# A nanobody against the lipoprotein GldH

The target was GldH, a gliding motility-associated lipoprotein from Algoriphagus.

Target sequence: MKTRNKLVIWGLLLSFGALVSCDGNRAFEEFHAFPGETWTLTDTVKFELNKEPNELGETLIGVRFNENYPFSNLYVNFWVNDSSGNVLETKLLNIPLFDSKSGKPIGKGFGDTFTKFDTLRFPLNEKGRSITILQYMRKEEVEGIEAIGIKILKK

Starting nanobody: QVQLVESGGGLVQAGDSLTLSCAASGRNFILITMGWFRQHPGKEREFVASIKVRTGKTYYADSVKGRFTISRDDVKNMVYLQMNSLKPEDTAVYYCAARVINRNGRTSTTEIYWGQGTQVTVSS

Co-folded model of the target and the binder:
Amino acid sequence: MKTRNKLVIWGLLLSFGALVSCDGNRAFEEFHAFPGETWTLTDTVKFELNKEPNELGETLIGVRFNENYPFSNLYVNFWVNDSSGNVLETKLLNIPLFDSKSGKPIGKGFGDTFTKFDTLRFPLNEKGRSITILQYMRKEEVEGIEAIGIKILKK
Amino acid sequence: QVQLVESGGGLVQAGDSLTLSCAASGRNFILITMGWFRQHPGKEREFVASIKVRTGKTYYADSVKGRFTISRDDVKNMVYLQMNSLKPEDTAVYYCAARVINRNGRTSTTEIYWGQGTQVTVSS
């Protein structure tokens, strides 16, 4: 490694740093990781929102999964709760993880692990303050799901 | 935040070997996966190899299987890419990458961080 190459690398690092710093389009993002990469029927996941939904933009559900996941889709129950914990809305979400024809994982990959974000096709209820998610695969244990998350964009 | 710094790139002849290394440093993060991507001129970055921090399990792109080996030093948060039997088509900028969980108060995010890149050139 010669001095000229190091100077070029440092210059590129500064440029890349500036580009990365511009990526602040999210208002909220949180992932819940599952021990043993396995999501059980009793592992209910709750996310507390940091702002009221009318101050937030688009909501995405994120799934981190690996090649051990044995199905093409992940079904989850999705609840929106108010500040008192009352259920305002219940949805059953169908999240494709593997392409049904090719068998290839859908999403951004890193080794055997992939992350997919799906945009919710409905707005969060204005009174919503938390989101609760539970797998609905009708299995006591669902292997190959490493994490579930919520990402909300700035309005 | 995590910072990734690569070293070990250079100019070599076809058939030669080269070792890349990457150091991860910072506070308030948990490493999930470390690995390497490469970018050929005018193309998008492509996956090369990765290693899961907790299990040590490794993964390789088909184009490098049997020639490249990824390894990790848990104590130093270092990852290495041993590149053997290098070919001209291995010429690229190689980027260290890490998937981490960042924690900031009650918020935790999963992100991929990138190093600055190191040039590997294999002459025929």
């Amino acid at each position: 490694m010669k001095t000229r190459n190091k100077l070029v690398i440092w210059g590129l690092l500064l440029s890349f740093g500036a580009l990365v710093s511009c990526d602040g389009n999210r208002a909220f993002e949180e992932f819940h990781a599952f021990p043993g990469e396995t999501w059980t029927l009793t592992d209910t996941v709750k996310f507390e929102l940091n702002k009221e939904p009318n101050e937030l933009g688009e909501t995405l559900i994120g799934v981190r999964f690996n090649e051990n996941y044995p199905f093409s889709n992940l079904y989850v129950n999705f609840w929106v709760n108010d500040s008192s914990g009352n259920v305002l809305e219940t949805k059953l979400l169908n999240i494709p993880l593997f392409d049904s024809k090719s068998g290839k994982p859908i999403g951004k990959g890193f080794g055997d692990t992939f992350t997919k974000f799906d945009t919710l096709r409905f707005p969060l209820n204005e009174k919503g303050r938390s989101i609760t998610i539970l797998q609905y695969m009708r299995k006591e244990e669902v292997e190959g799901i490493e994490a579930i998350g919520i990402k909300i964009l700035k309005k | 935040q995590v910072q990734l710094v690569e070293s070990g790139g250079g100019l070599v002849q076809a058939g030669d070997s080269l070792t890349l290394s990457c150091a991860a440093s910072g506070r308030n993060f948990i490493l999930i996966t470390m690995g390497w991507f490469r970018q050929h001129p005018g193309k998008e970055r492509e996956f090369v190899a990765s290693i899961k921090v907790r299990t040590g399990k490794t993964y390789y792109a088909d184009s490098v299987k049997g020639r490249f080996t990824i390894s990790r030093d848990d104590v130093k948060n270092m990852v290495y890419l041993q590149m053997n039997s290098l070919k001209p088509e291995d010429t690229a900028v190689y980027y260290c990458a890490a998937r981490v969980i960042n924690r900031n108060g009650r918020t935790s995010t999963t992100e991929i961080y990138w190093g600055q890149g190191t040039q590997v050139t294999v002459s025929s």

The site combined target strands, carrying E30 to A33, R64, K108 to F110, T113, E146 and A147, with the loop residues E37, G111 and D112. At the start, the target's F110 sat among the binder's T33, F37, F47, S50, A97, R99 and I112. Numbering runs sequentially along each chain and follows no antibody scheme.

Every structure and effect on binding described here came from a computer model, so each is a plausible guess and none a measurement. Each mutant was built on and compared with the best design so far, called the reference.

## CDR2 and the acidic patch

K52→R, in CDR2, was predicted to bind far better and became the reference. The lysine had formed salt bridges with the target's E37, D112 and E146. Arginine kept them and added a hydrogen bond to the target's T113, probably because its broad guanidinium group can serve several partners at once. The pose also shifted: the binder's R99 reached the target's T113 and E146, while the binder's E111 lost a salt bridge to the target's R26.

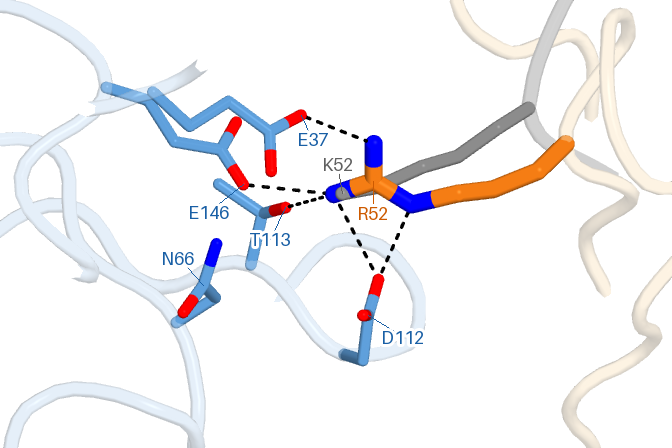
K52→R beside the target's E37, D112, T113 and E146, with the old side chain gray, the new one orange and target residues blue. Dashes in these pictures mark polar contacts in a single prediction; the text follows the consensus of the predictions, so the two can differ.

## CDR3 along the target strand

T110→D ranked higher and was carried forward. The threonine's backbone had been hydrogen-bonded to that of the target's F31, as between paired β-strands. Aspartate preserved this link and gained a salt bridge and a backbone hydrogen bond with the target's R64. Giving that arginine an opposite charge likely explained the gain.

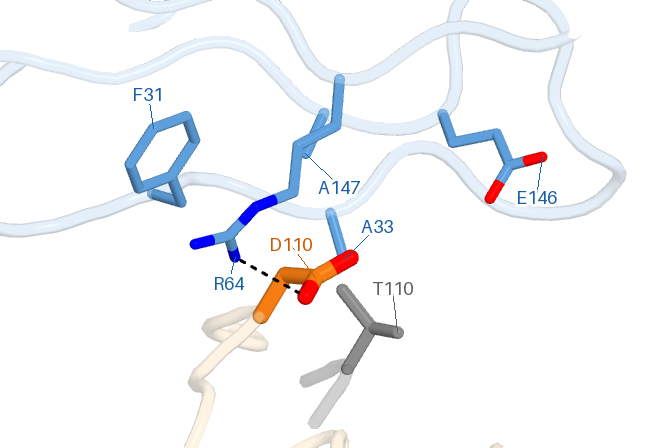
T110→D with the target's F31, A33, R64 and A147.

Next door, T109→I was computed to be strongly unfavorable and was dropped. Threonine had rested on the target's E30, whereas isoleucine lay against E29 in a different pose. The contacts did not explain why the nanobody moved.

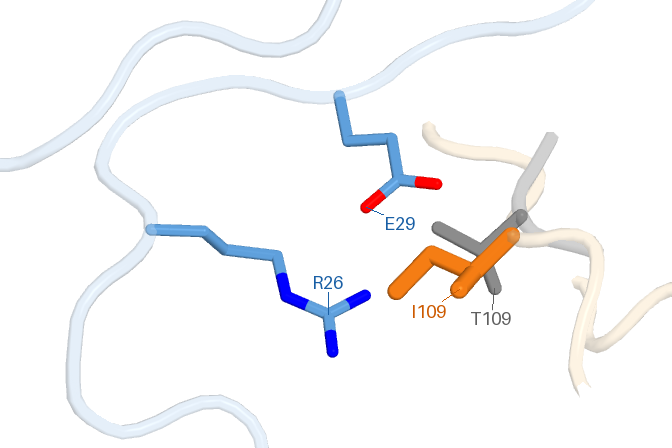
T109→I near the target's R26 and E29, with the old binder laid onto the new pose.

S108→T was a much poorer predicted binder, so serine stayed. The serine's backbone had paired with the target's A33, but threonine bonded to the backbone at E29 and F31. As the pose shifted, the binder's D110 lost its backbone hydrogen bond to the target's R64. A side chain branched so near the main chain may have disturbed the alignment of the strands.

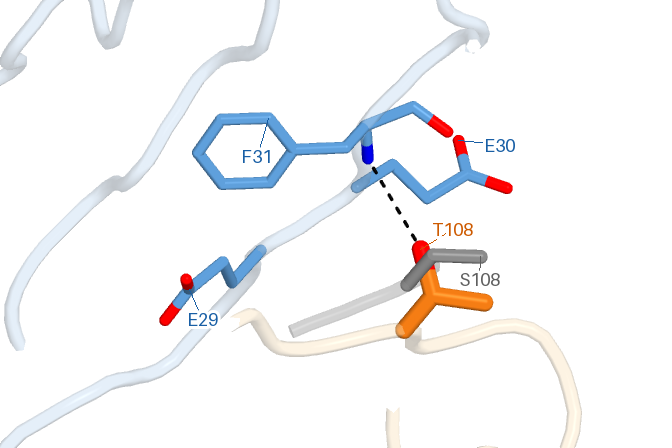
S108→T with the target's E29, E30 and F31, the old binder overlaid on the new pose.

At the same position, S108→G was predicted to weaken binding and was set aside. Glycine paired with the target's F31, leaving A33 to the binder's R106. Salt bridges from the binder's E44 and R99 to the target's K108 and E146, respectively, disappeared. Glycine's flexibility perhaps let the strand slide out of register.

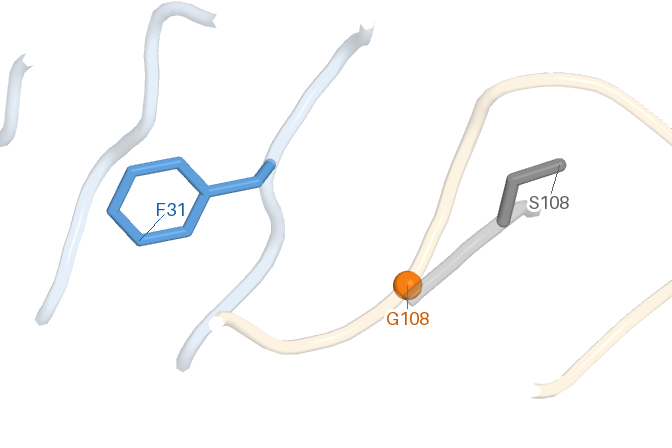
S108→G beside the target's F31, with the old binder laid onto the new pose.

## The flanks and middle of CDR3

R99→K/D110→E/E111→D/I112→D ranked far lower and was discarded. In a different pose, the binder's E110 still formed a salt bridge with the target's R64 but no longer paired with F31. Lysine at 99 lacked the arginine's links to the target's T113 and E146, and aspartate at 112 gave up the isoleucine's packing on the target's R64 and F110. Placing a charge beside that aromatic ring was plausibly costly, though no swap was isolated.

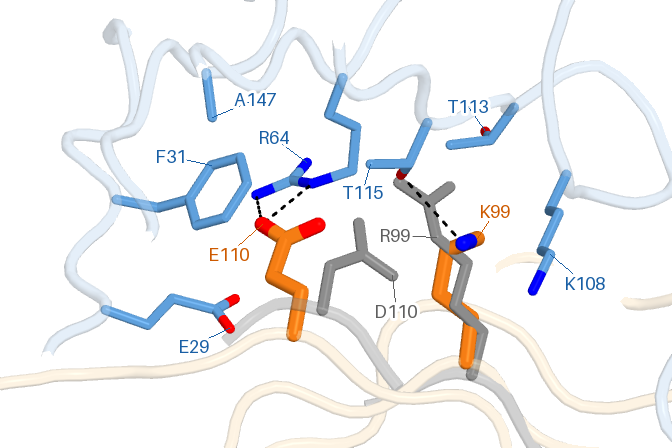
D110→E and R99→K near the target's E29, F31, R64 and T115, the old binder overlaid on the new pose.

G35→A/R99→M/I101→M/I112→N was predicted to bind far worse and was not kept. The model could not place this mutant reliably, so its contacts were unknown. The binder's G35, R99 and I112 had all bordered the target's F110, and I101 had touched the target's A33. Methionine could not reproduce the salt bridge of R99, and asparagine made position 112 polar, either of which might have mattered.

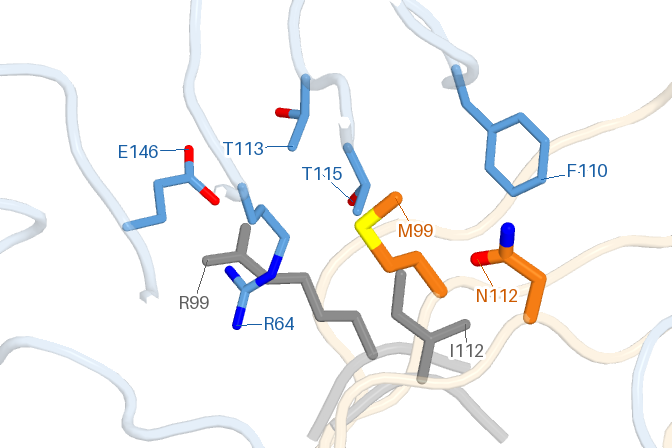
R99→M and I112→N with the target's R64, F110, T113 and E146.

N104→K, in the middle of CDR3, was a better predicted binder and became the reference. Neither side chain held a steady contact with the target. The pose shifted, but the contacts offered no explanation for the gain.

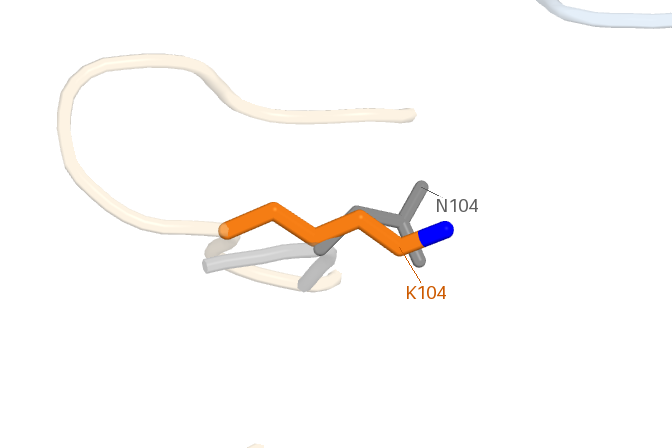
N104→K, with no target residue close enough to be drawn.

## Around the target's F110, G111 and D112

Y59→D, in CDR2, was predicted to weaken binding greatly, and tyrosine was retained. Its ring had covered the target's G111 and D112 while it also hydrogen-bonded to D112. Aspartate touched only G111. The pose shifted, and although the binder's K57 found the target's D112, the binder's S108 lost its pairing with the target's A33. Replacing a broad ring with a short acid beside an acidic target residue probably caused the loss.

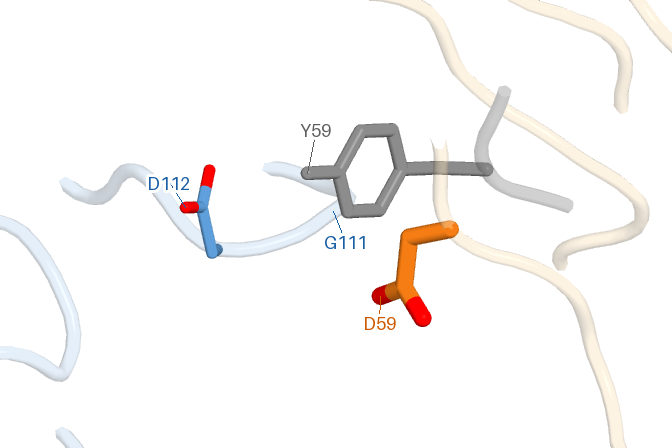
Y59→D beside the target's G111 and D112.

T33→V/A98→V/D110→I/I112→Y was computed to be highly unfavorable and was rejected. No dependable pose emerged. The swaps altered three binder positions around the target's F110 and removed the charge facing R64. Crowding or the missing salt bridge could have contributed, but their effects could not be separated.

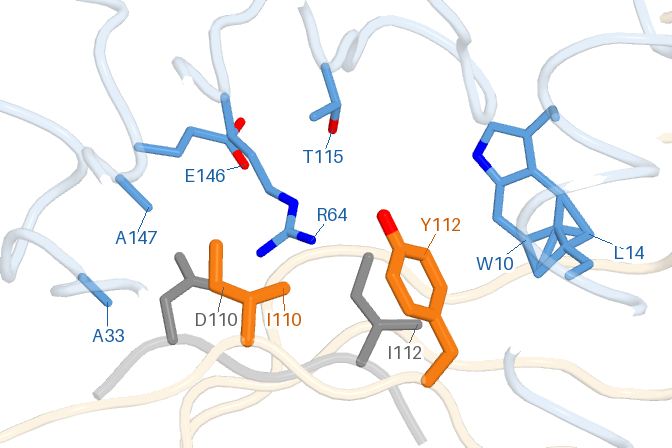
D110→I and I112→Y with target residues including A33, R64, E146 and A147.

## CDR3 beside the target's E30 to A33 and R64

N28→T/R106→G/T109→I/E111→K was predicted to bind better, and all four swaps entered the reference. Binder positions 28, in CDR1, and 106 had no steady target contact before or after. Isoleucine at 109 rested on the target's E30 as threonine had, and lysine at 111 only grazed R64, like the glutamate before it. The binder's D110 gained packing against the target's F31 and R64, while I101 left the target's A33. No single swap could be credited. T109→I had fared badly alone, so its effect evidently depended on the surrounding sequence.

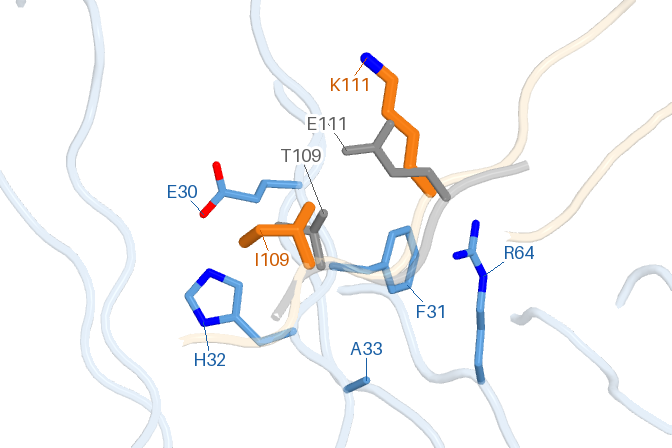
T109→I and E111→K alongside the target's E30 to A33 and R64.

S108→Y ranked about level with the reference, which stayed unchanged. Tyrosine preserved the backbone pairing with the target's A33 and added packing on P35, and the binder's K104 formed a salt bridge with the target's E30. These extras brought no clear benefit. Taken with the threonine and glycine mutants, this suggested that strand register mattered more here than side-chain size.

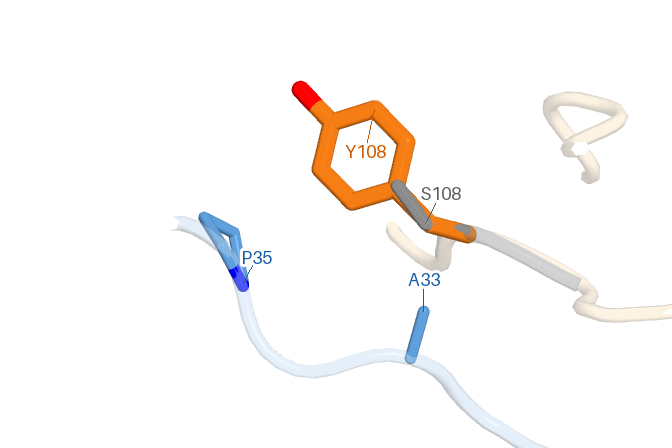
S108→Y with the target's A33 and P35, the old binder laid onto the new pose.

D110→N was predicted to bind worse, so aspartate remained. Asparagine kept the backbone pairing with the target's F31, but the salt bridge to R64 became an ordinary hydrogen bond and some packing was lost. Because the two side chains have nearly the same shape, the comparison pointed to the value of the negative charge.

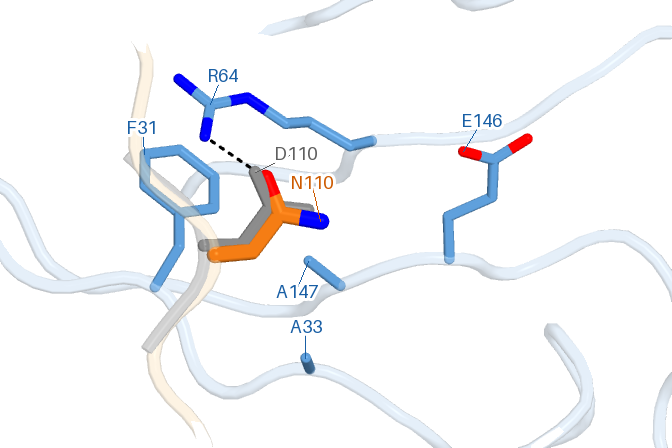
D110→N among the target's F31, A33, R64 and A147.

## The F110 pocket and its rim

T33→S/A97→H/A98→L/R99→K ranked far lower and was abandoned. The model gave no trustworthy arrangement for the complex. All four original residues had lain against or near the target's F110. Histidine and leucine in place of alanines may have crowded its pocket, and lysine may have been a poor substitute for the arginine that reached the target's T113 and E146.

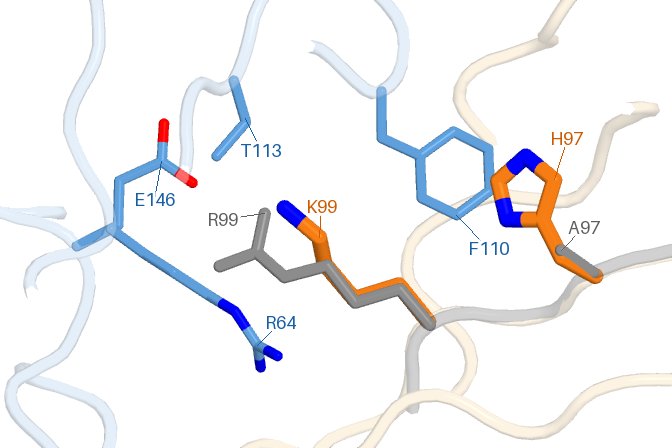
R99→K and A97→H near the target's R64, F110, T113 and E146, the mutant laid onto the reference pose.

T55→S/K104→S/I109→G/I112→Y was a poorer predicted binder and was not adopted. Position 55 made no steady contact in either form, and serine at 104 lost the lysine's faint touch on the target's E30. Tyrosine at 112 still packed on the target's R64 and F110, but glycine at 109 gave up the packing on E30. The binder's T107 and D110 also lost packing on the target's H32 and R64, respectively. A looser CDR3 strand was one possible cause.

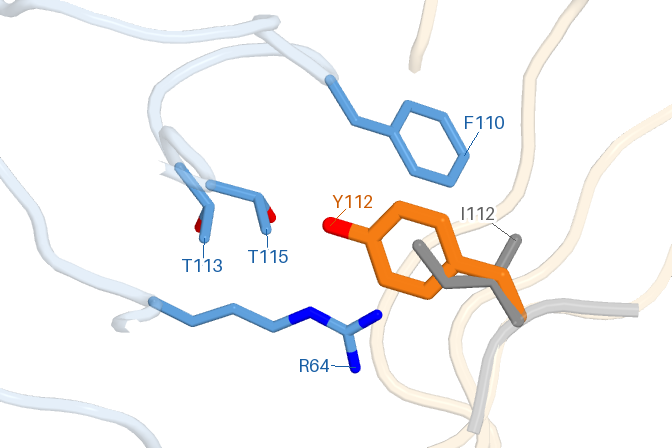
I112→Y with the target's R64, F110, T113 and T115.

Y59→F left predicted binding essentially unchanged, and the reference kept its tyrosine. Phenylalanine still covered the target's G111 and D112 but could not hydrogen-bond to D112. Set beside the aspartate mutant, this implied that the ring did most of the work and the hydroxyl little.

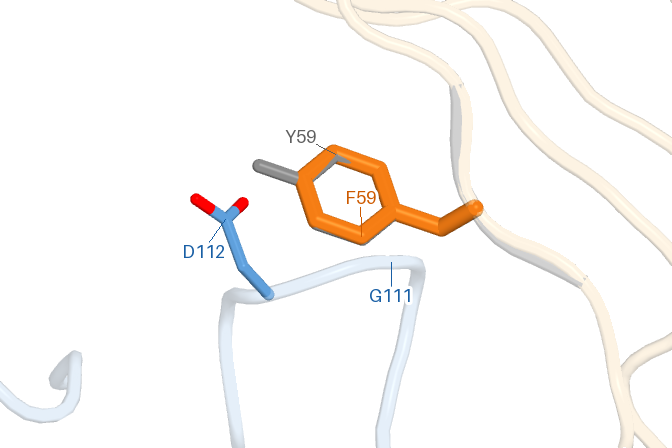
Y59→F beside the target's G111 and D112, the old binder overlaid on the new pose.

## The approach to the target's R64

K111→D was predicted to bind much worse, and lysine stayed. Lysine had only brushed the target's R64, while aspartate made no steady contact in a different pose. So small a lost contact did not explain the result, nor did charge alone, since earlier references had carried glutamate here. Aspartate's low preference for β-strands may have played a part.

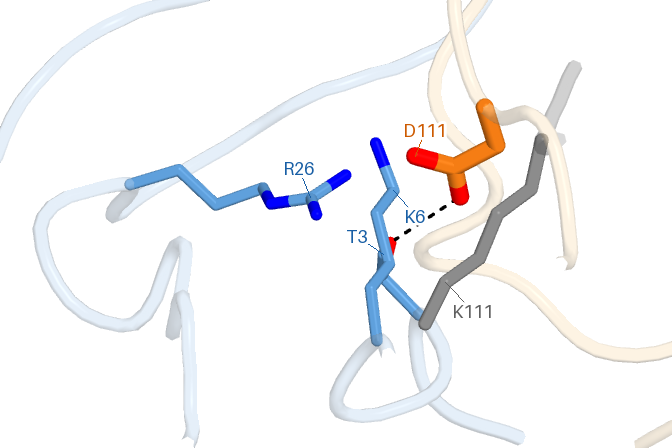
K111→D with the target's T3, K6 and R26, the old binder laid onto the new pose.

T33→H/G35→D/A97→P/D110→E was computed to be very unfavorable and was dropped. Its position on the target could not be modelled with confidence. The swaps put bulk, a charge and a backbone-constraining proline around the target's F110, and lengthened the acid facing R64. Any of these could have been disruptive.

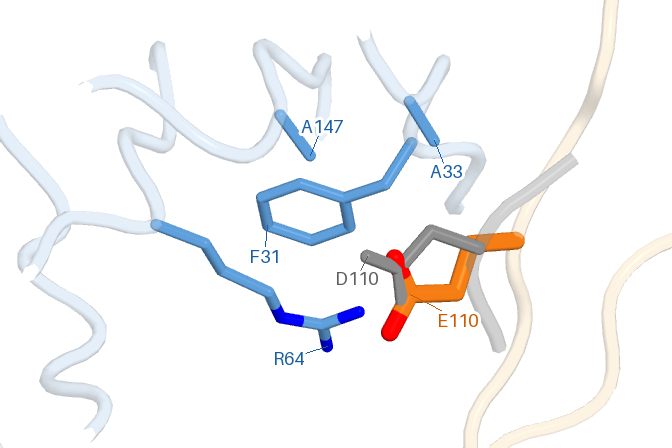
D110→E near the target's F31, A33, R64 and A147, the mutant laid onto the reference pose.

## What the GldH surface wants

The best design carried N28→T/K52→R/N104→K/R106→G/T109→I/D110 in place of threonine/E111→K. It was predicted to bind far better than the starting nanobody, with a confidently modelled interface.

Best design: QVQLVESGGGLVQAGDSLTLSCAASGRTFILITMGWFRQHPGKEREFVASIRVRTGKTYYADSVKGRFTISRDDVKNMVYLQMNSLKPEDTAVYYCAARVINRKGGTSIDKIYWGQGTQVTVSS

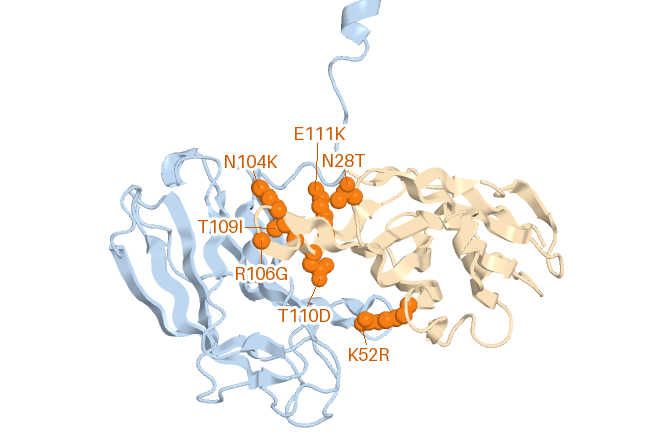
The whole final complex, with the target pale blue, the binder pale orange and side chains that differ from the start as orange spheres.

The predictions favored arginine at binder position 52, facing the target's acidic E37, D112 and E146, and aspartate at 110, facing the target's R64. At 59 they favored an aromatic ring, tyrosine or phenylalanine, over the target's G111 and D112. They also favored a CDR3 strand held in register, with binder positions 108 and 110 paired to the target's A33 and F31. Serine or tyrosine maintained that alignment at 108.

The target's F110 remained enclosed by the binder's T33, F37, F47, S50, A97, R99 and I112. Every mutant that altered this lining ranked lower, although each carried several swaps, so the predictions supported preserving the pocket as a whole. They argued against aspartate at 59 or 111, threonine or glycine at 108, and giving up the negative charge at 110.